# Binder mutations against an Aureimonas BLUF domain protein

The target is a BLUF domain-containing protein from Aureimonas.

Target sequence: MNEEPLHTICYISMLLEEIPQRDVKRLAATFSASNLEVGITGCMGIRRREVMQVLEGPRDVVEDLFRRIQVDSRHVGITLMVSTGILRRRFDGWGMTELPYGAVVAVADQIRGIHGR

Starting minibinder: EDPVEEYFGEEYYLFYLEATEAQFRELQEELERELRASSDEEERRRLREDIEVAKRNRRYFREKMERWERSQ

The two are predicted to dock like this:
């Protein structure tokens, strides 16, 4: 059975308020559960108020999720860094894994570099 | 430093600020059309909130563009 084409996005945003690490963990767990239900996998990193996320899944699902992210009142400055088709998930099995911020940046750079080939 | 500027570099920074502001303008316009077509009060309330978030993002990017221009 052929799967639907996969899509990935990466975005940066700024939380309006810095949140405690426990609340970051709680947020990631909530996203992971919701994401897996709709076929989204990915990672996130937070550095003070800076947020970076990589999301993977069927294109229409990823685009719908990004629309909801764009109108989420907890952050501002949502900037799409990468949006492209992909062949395989990098985070299969993880609805939202928390990584150090710099590691998420490195993932975004890898996605950009590969698509130029 | 702005993480967007760090990621894209100075050369493309203004382009990304302008493009993203325009994306939020289009989103705001779409949400406003949806509001005009909606008769459900709970949906209308949610749409008004979403419109305000889109407007806030547009202001954010316009302020960044103004700051960039002053620094040139």
């Amino acid at each position: 059975m052929n799967e639907e084409p996969l899509h990935t996005i990466c975005y940066i945003s700024m939380l309006l308020e810095e949140i405690p690490q426990r609340d970051v963990k709680r947020l990631a767990a909530t996203f992971s559960a919701s994401n897996l239900e709709v076929g989204i996998t990915g990672c996130m990193g937070i550095r003070r108020r800076e947020v970076m996320q990589v999301l993977e899944g069927p294109r229409d699902v990823v685009e719908d999720l990004f629309r909801r992210i764009q109108v989420d009142s907890r952050h501002v400055g949502i900037t799409l860094m990468v949006s492209t088709g992909i062949l395989r998930r990098r985070f299969d099995g993880w609805g939202m894994t928390e990584l150090p911020y710099g590691a998420v940046v490195a993932v975004a750079d890898q996605i950009r570099g590969i698509h130029g080939r | 430093e702005d993480p967007v500027e760090e990621y894209f570099g100075e050369e493309y920074y203004l382009f990304y600020l302008e493009a993203t502001e325009a994306q939020f303008r289009e989103l705001q316009e779409e949400l406003e059309r949806e509001l005009r077509a909606s008769s459900d009060e709970e949906e209308r309330r949610r749409l008004r909130e979403d419109i305000e978030v889109a407007k806030r993002n547009r202001r954010y990017f316009r302020e960044k563009m103004e700051r960039w221009e002053r620094s040139q």

All structures and binding effects here are predicted by computation, not measured in a laboratory.

## Trial 1

Is the predicted effect of E34K+E69K on the starting design's affinity positive, negative or null?

Prediction: Strongly negative. The variant cannot be placed reliably on the target. Neither binder glutamate, in helices 2 and 3, has a steady target contact to lose, though reversing both charges may upset the electrostatics.

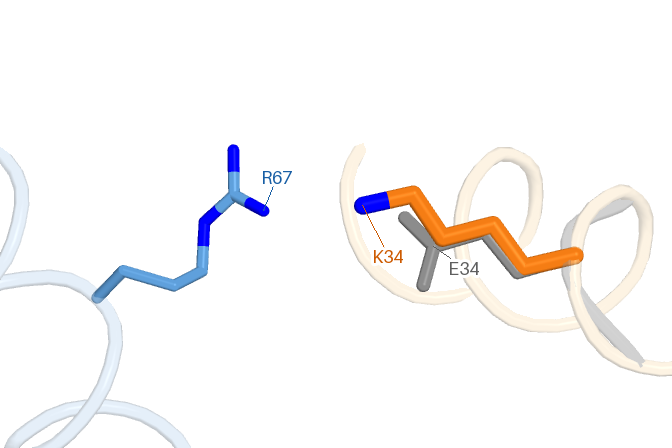
E34K overlaid on the earlier pose near target Arg67, with the old side chain gray, the new orange and target residues blue. Dashes in these pictures mark polar contacts in a single prediction; the text goes by what most predictions agree on, which may be fewer bonds.

## Trial 2

Does Y7N+L27Y undermine what the incumbent, the best design so far, does well?

Prediction: Yes, severely, leaving no dependable pose. In the incumbent, helix 1's Tyr7 lies against target Met52, Met81, Val105, Ala108 and Arg112, hydrogen-bonding to Asp109 and Arg112. Helix 2's Leu27 rests on target Arg67 and Gln70. Asparagine may cover too little surface, or tyrosine may crowd Leu27's site.

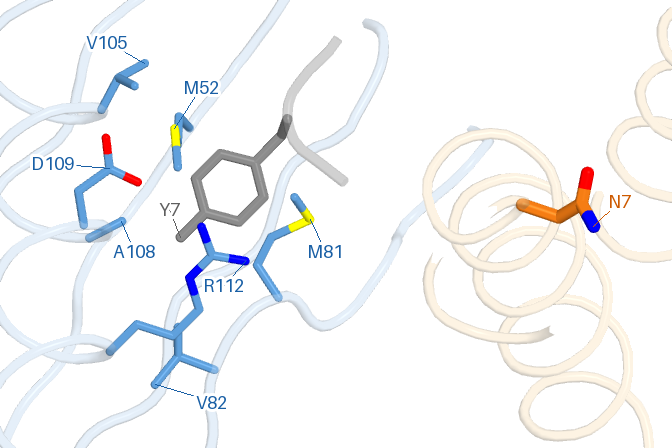
Y7N overlaid on the earlier pose, with target residues including Met81, Val105, Asp109 and Arg112.

## Trial 3

Is F24Y bad news for predicted binding?

Prediction: Yes, very bad news, and the binder's placement becomes uncertain. Its Phe24, in helix 2, nestles against target Gln70 and Ile78. Tyrosine adds only a hydroxyl, suggesting that this site dislikes extra length or polarity.

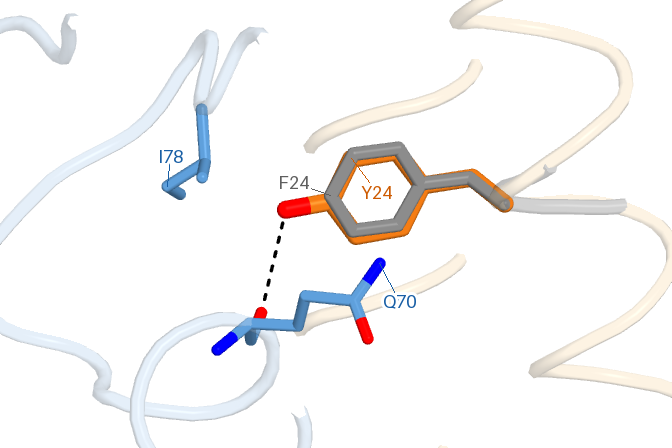
F24Y beside target Gln70 and Ile78.

## Trial 4

How does Y12N+Y16R compare with the incumbent in predicted affinity?

Prediction: It far outperforms it and becomes the incumbent. Neither original tyrosine holds a steady target contact, nor does the new loop residue Asn12. Arg16 in helix 2 reaches target Thr79, while binder Tyr7 leaves target Ala108. Arginine's long reach may help, but the two mutations' contributions cannot be separated.

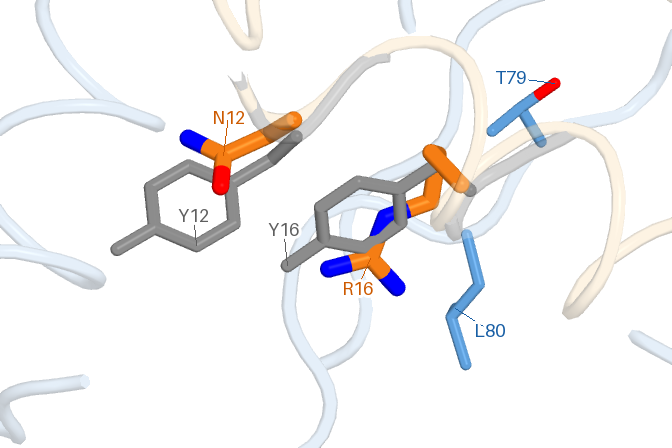
Y16R and Y12N with target Thr79 and Leu80.

## Trial 5

Would you keep E1K+L27G or drop it?

Prediction: Drop it; modelled binding suffers. Glycine removes binder Leu27's packing against target Arg67 and Gln70, and may loosen helix 2. At the binder's tip, Lys1 gives up Glu1's faint contact with target Glu50. The missing leucine seems the likelier cause.

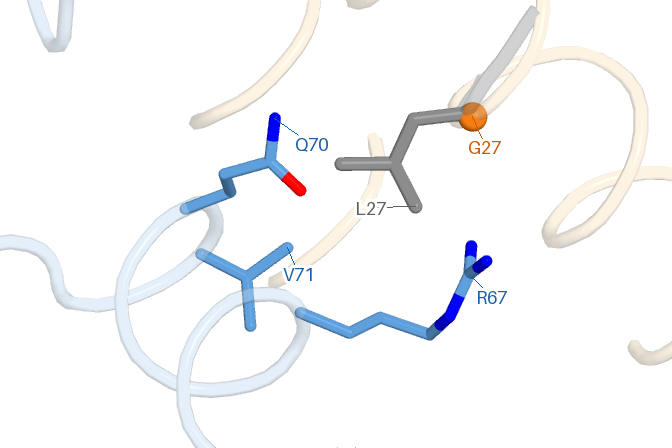
L27G with target Arg67, Gln70 and Val71.

## Trial 6

Can I order F8A without worrying about losing binding?

Prediction: No, binding is expected to drop sharply, and no convincing complex emerges. Phe8, in the loop after helix 1, leans on target Met81. Alanine probably cannot supply the hydrophobic contact this incumbent draws from the ring.

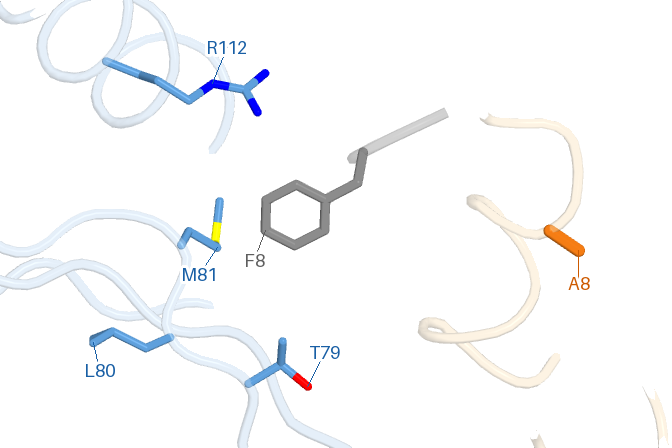
F8A overlaid on the earlier pose, with target Thr79, Leu80, Met81 and Arg112.

## Trial 7

Is the predicted effect of Y60E on affinity positive, negative or null?

Prediction: Strongly negative, with no trustworthy binding arrangement. Binder Tyr60, in helix 3, covers the target loop at Val76 and Gly77. Glutamate replaces a broad ring with a charge, probably a poor match for that uncharged surface.

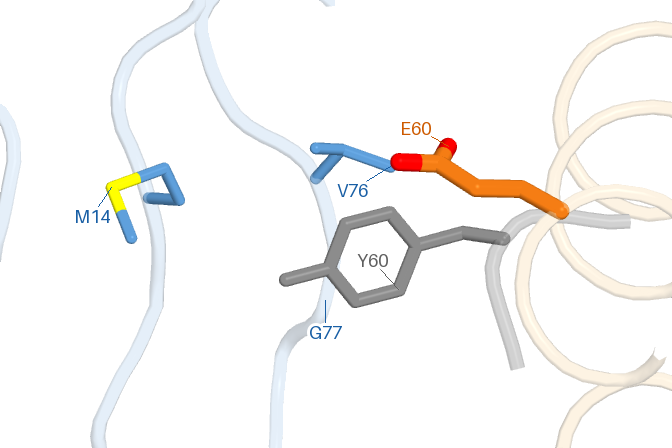
Y60E overlaid on the earlier pose, with target Met14, Val76 and Gly77.

## Trial 8

Does E1Q undermine the incumbent's predicted hold on the target?

Prediction: No, it keeps pace, and the incumbent stays. Binder Glu1 only grazes target Glu50, and glutamine makes no lasting contact. Binder Tyr7 also loses its hydrogen bond to target Arg112, so neither interaction appears essential.

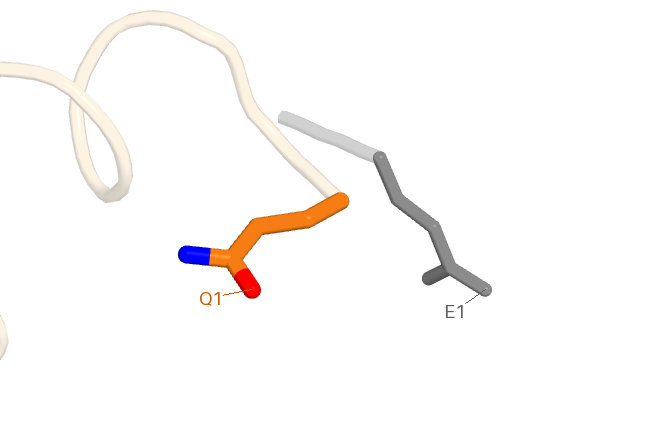
E1Q, with no target residue close enough to draw.

## Trial 9

Is Y60F bad news for predicted binding?

Prediction: Yes, it is bad news. Binder Phe60 covers target Val76 and Gly77 just as tyrosine does, so the contacts do not explain the loss. The hydroxyl seems to contribute something despite having no evident hydrogen-bond partner on the target.

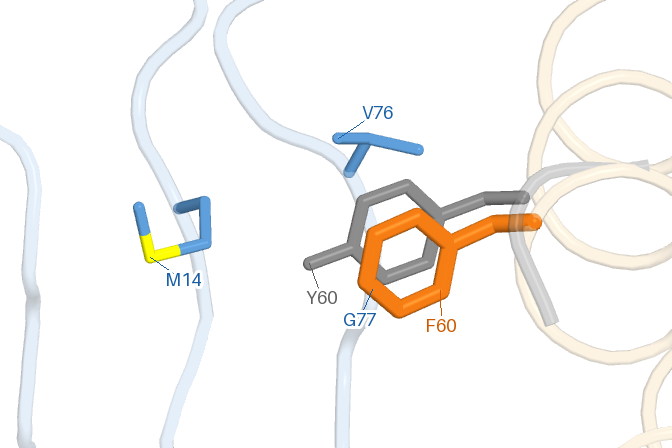
Y60F with target Met14, Val76 and Gly77.

## Trial 10

How does T20A+R36A compare with the incumbent in predicted affinity?

Prediction: It outperforms it and takes over as incumbent. Binder position 20 brushes target Ile78 and Thr79 before and after, while position 36 has no steady contact either way. Contacts leave the gain unexplained, though alanine's helix preference may steady helix 2, where both sit.

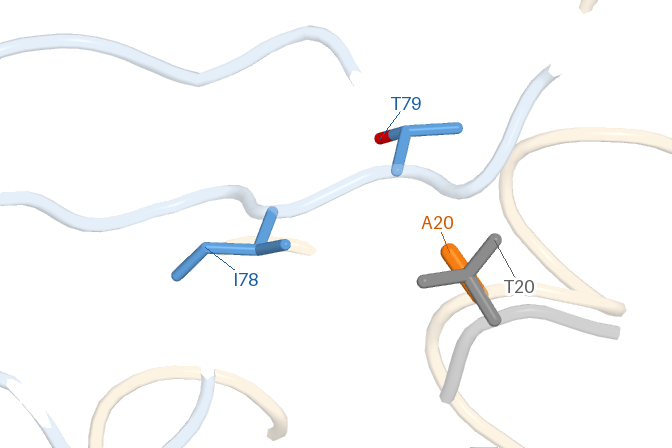
T20A beside target Ile78 and Thr79.

## Trial 11

Would you keep E1D+F61Y or drop it?

Prediction: Drop it; modelled binding suffers badly. Binder Asp1 skims target Glu50 as Glu1 does. In helix 3, Tyr61 keeps Phe61's contact with target Gly77 and adds hydrogen bonds to the Gly77–Thr79 backbone and Thr79's side chain. Binder Phe8 also gains target Arg112. The added bonds may not repay the cost of burying a hydroxyl, though neither mutation is tested alone.

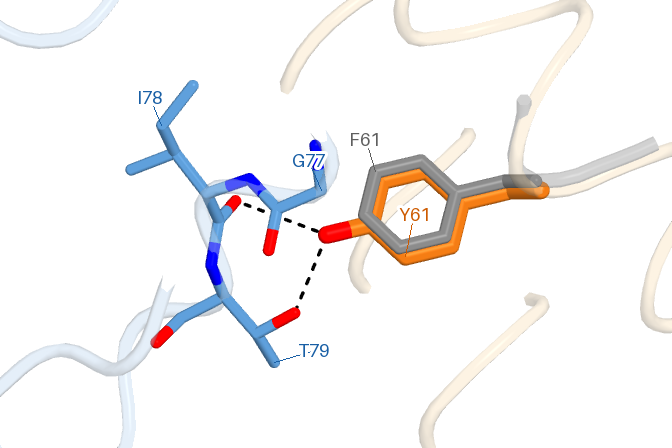
F61Y with target Gly77, Ile78 and Thr79.

## Trial 12

Can I order F24Y on the current incumbent without worrying about losing binding?

Prediction: No, binding likely drops. Binder Tyr24 retains target Gln70 and Ile78 and hydrogen-bonds to Gln70's backbone. However, binder Arg56 loses its packing on target Ser73, and binder Asn57 its bond to target Ile78. Binder Tyr7 gains packing on target Asp109, while binder Arg16 nears the like-charged target Arg112. Accommodating the hydroxyl may disturb neighbouring contacts.

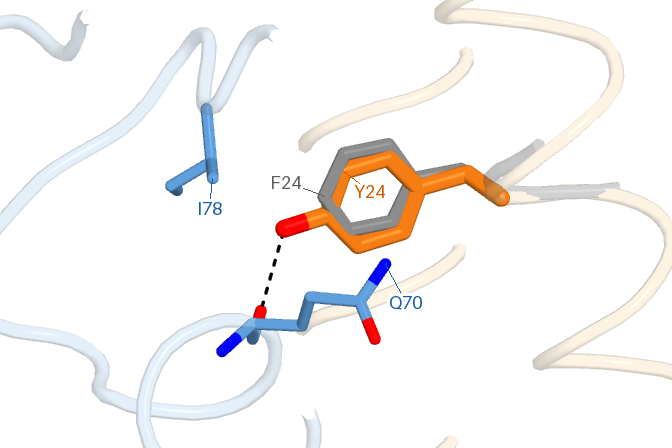
F24Y with target Gln70 and Ile78.

## Trial 13

Is the predicted effect of Y7A+F24H on affinity positive, negative or null?

Prediction: Strongly negative. Binder Ala7 keeps target Met81 but surrenders Tyr7's contacts with Ile12, Val105, Asp109 and Arg112. Binder His24 stays on target Ile78, adding a backbone hydrogen bond, but leaves Gln70. Binder Pro3 and Val4 also lose packing, while Phe8 and Arg56 gain some. Shrinking either aromatic side chain could be responsible.

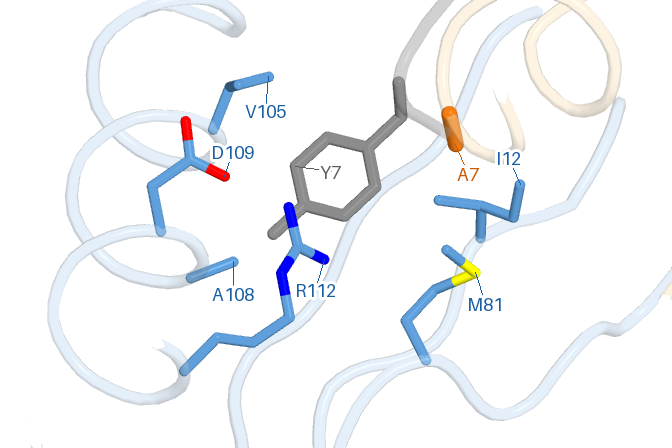
Y7A with target residues including Ile12, Met81, Val105 and Arg112.

## Trial 14

Does F8A undermine what the current incumbent does well?

Prediction: No, it improves modelled binding and becomes the incumbent. Binder Ala8 lets go of target Met81, and nearby contacts rearrange. Binder Asp2 gains target Met14, Val4 moves from target Thr79 to Ile12, and Glu10 forms a salt bridge with target Arg112. Binder Tyr7 releases target Val105 and its bond to Asp109.

Removing the ring may let helix 1 settle differently. The same mutation is damaging in trial 6, before T20A+R36A, so its effect appears to depend on the background.

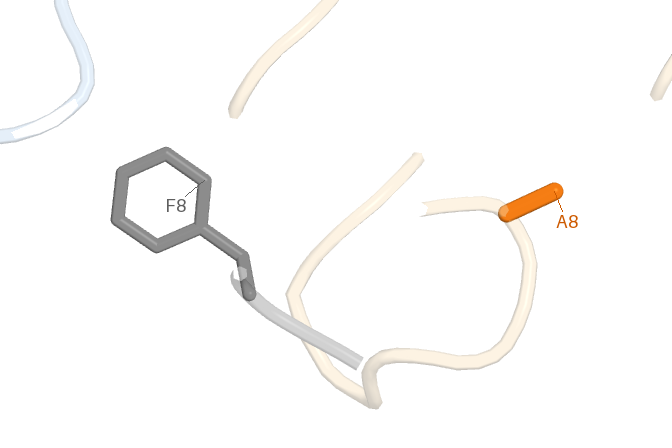
F8A with the old binder overlaid on the new pose and no target residue close enough to draw.

## Trial 15

Is E1R+Q23P bad news for predicted binding?

Prediction: Yes, very bad news. Binder positions 1 and 23 are marginal, keeping only glancing contacts with target Glu50 and Gln70, respectively. Yet binder Asp2, Glu10 and Arg16 lose target Met14, Arg112 and Thr79, in that order. Proline within helix 2 may distort the scaffold, although Arg1 could contribute.

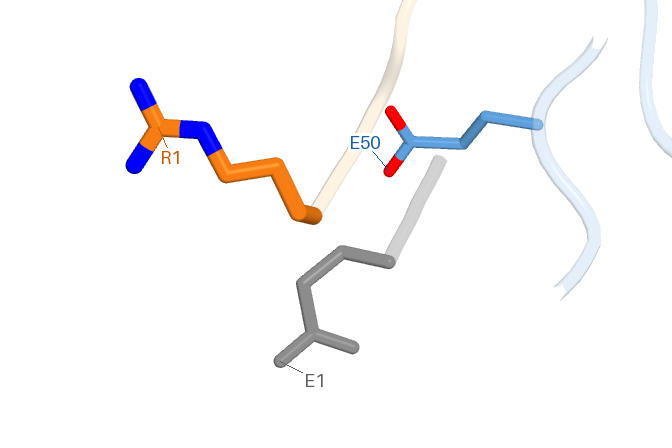
E1R near target Glu50.

## Trial 16

How does E1D+E6T compare with the incumbent in predicted affinity?

Prediction: It falls short. In helix 1, Thr6 escapes Glu6's proximity to target Glu50 but forfeits its salt bridge with target Arg47. Binder Asp1 now brings its own negative charge near Glu50. Binder Val4 also loses target Ile12, and Phe61 loses target Ile78 and Thr79. Poorer charge pairing is a plausible cause.

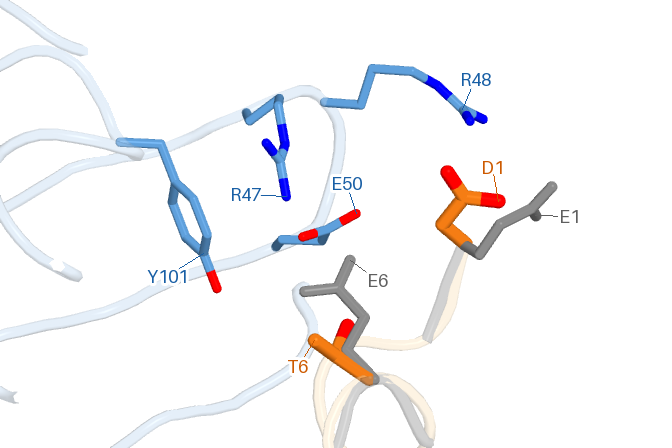
E1D and E6T with target Arg47, Arg48, Glu50 and Tyr101.

## Trial 17

Would you keep D2A+V4G or drop it?

Prediction: Drop it; modelled binding suffers greatly. Binder Ala2 loses Asp2's contact with target Met14, and Gly4 scarcely reaches target Ile12, where Val4 packs. Binder Pro3 also leaves Ile12, and Glu10's salt bridge breaks. The smaller residues probably loosen the start of helix 1 from this hydrophobic strand.

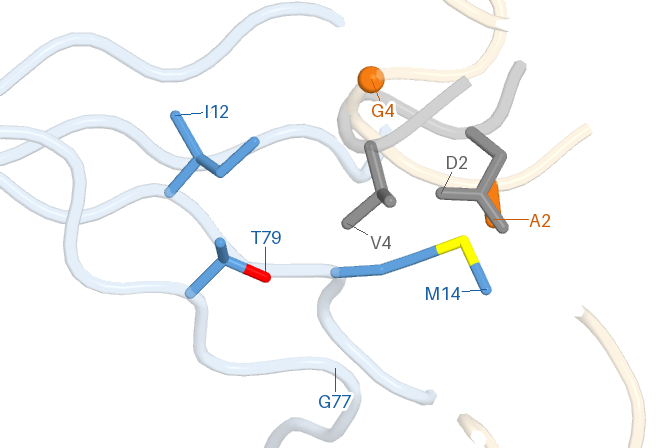
V4G and D2A with target Ile12, Met14, Gly77 and Thr79.

## Trial 18

Can I order R16K+L27M without worrying about losing binding?

Prediction: No, a steep drop is expected. Binder Lys16 loses Arg16's packing on target Thr79 and Met81 while remaining near the positive Arg112. Binder Met27 keeps target Gln70 but trades Arg67 for Val71. Binder Pro3 and Phe61 lose packing too. Arginine's flat end or leucine's branching may matter beyond charge and hydrophobicity.

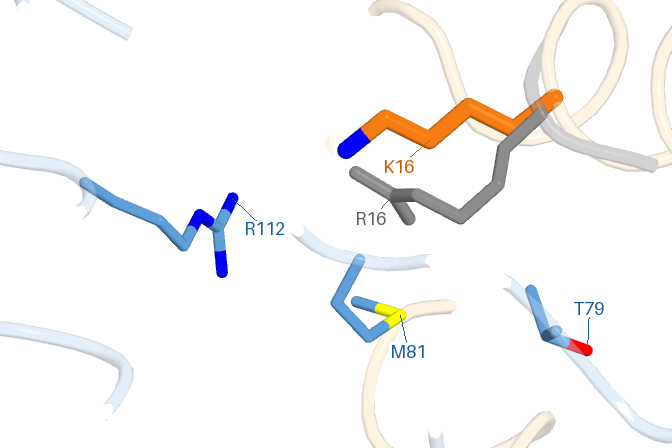
R16K with target Thr79, Met81 and Arg112.

## Trial 19

Is the predicted effect of N57K on affinity positive, negative or null?

Prediction: Strongly negative, with no credible docked position. Binder Asn57, in helix 3, sits against target Val76 and hydrogen-bonds to the backbone of Gly77 and Ile78. Its compact amide can both donate and accept hydrogen bonds, which the longer, charged lysine probably cannot mimic.

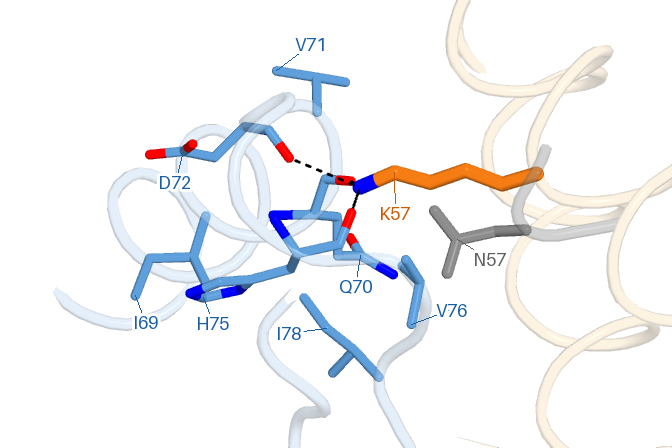
N57K with target residues including Gln70, Val71, His75, Val76 and Ile78.

## What the target wants from a binder

The best design comes from trial 14 and carries F8A+Y12N+Y16R+T20A+R36A. Its interface is confidently modelled, and its predicted binding is far better than the starting design's.

Final sequence: EDPVEEYAGEENYLFRLEAAEAQFRELQEELERELAASSDEEERRRLREDIEVAKRNRRYFREKMERWERSQ

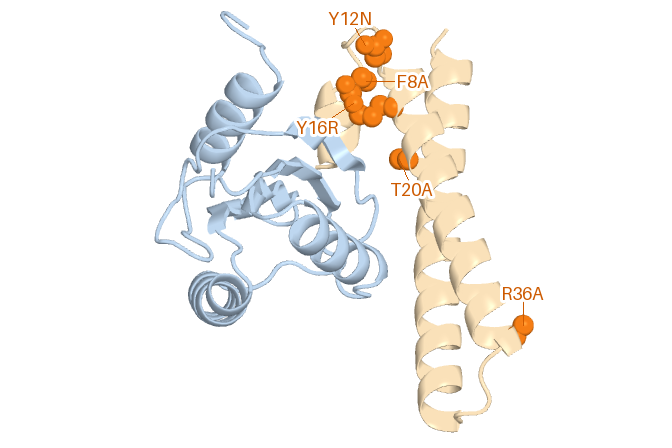
The final complex, with the target pale blue, the binder pale orange and side chains that differ from the start as orange spheres.

Along the target's Asp72–Ile78 loop, the predictions favor a compact amide at binder position 57 and tyrosine at 60, with Phe61 packing alongside. Binder Phe24 and Leu27 provide hydrophobic cover for target Ile78, Gln70 and Arg67. Binder Glu30, Asp50, Val53 and Arg56 complete this region but are untested.

On the target's strands, the predictions favor binder Asp2, Pro3, Val4 and Tyr7 packing across Ile12, Met14 and Met81, and binder Arg16 reaching Thr79 and Met81. Acidic binder residues at 6 and 10 pair with target Arg47 and Arg112. Evidence here comes mostly from paired mutations, so individual roles are less certain. Alanine at binder position 8 is favored only with T20A+R36A present.

The predictions argue against polar rings at binder position 24, glutamate or phenylalanine at 60, and lysine at 57. More tentatively, they disfavor tyrosine at 61, glycine at packing positions and proline inside helix 2. Preserving the existing fit appears to matter more than adding hydrogen bonds.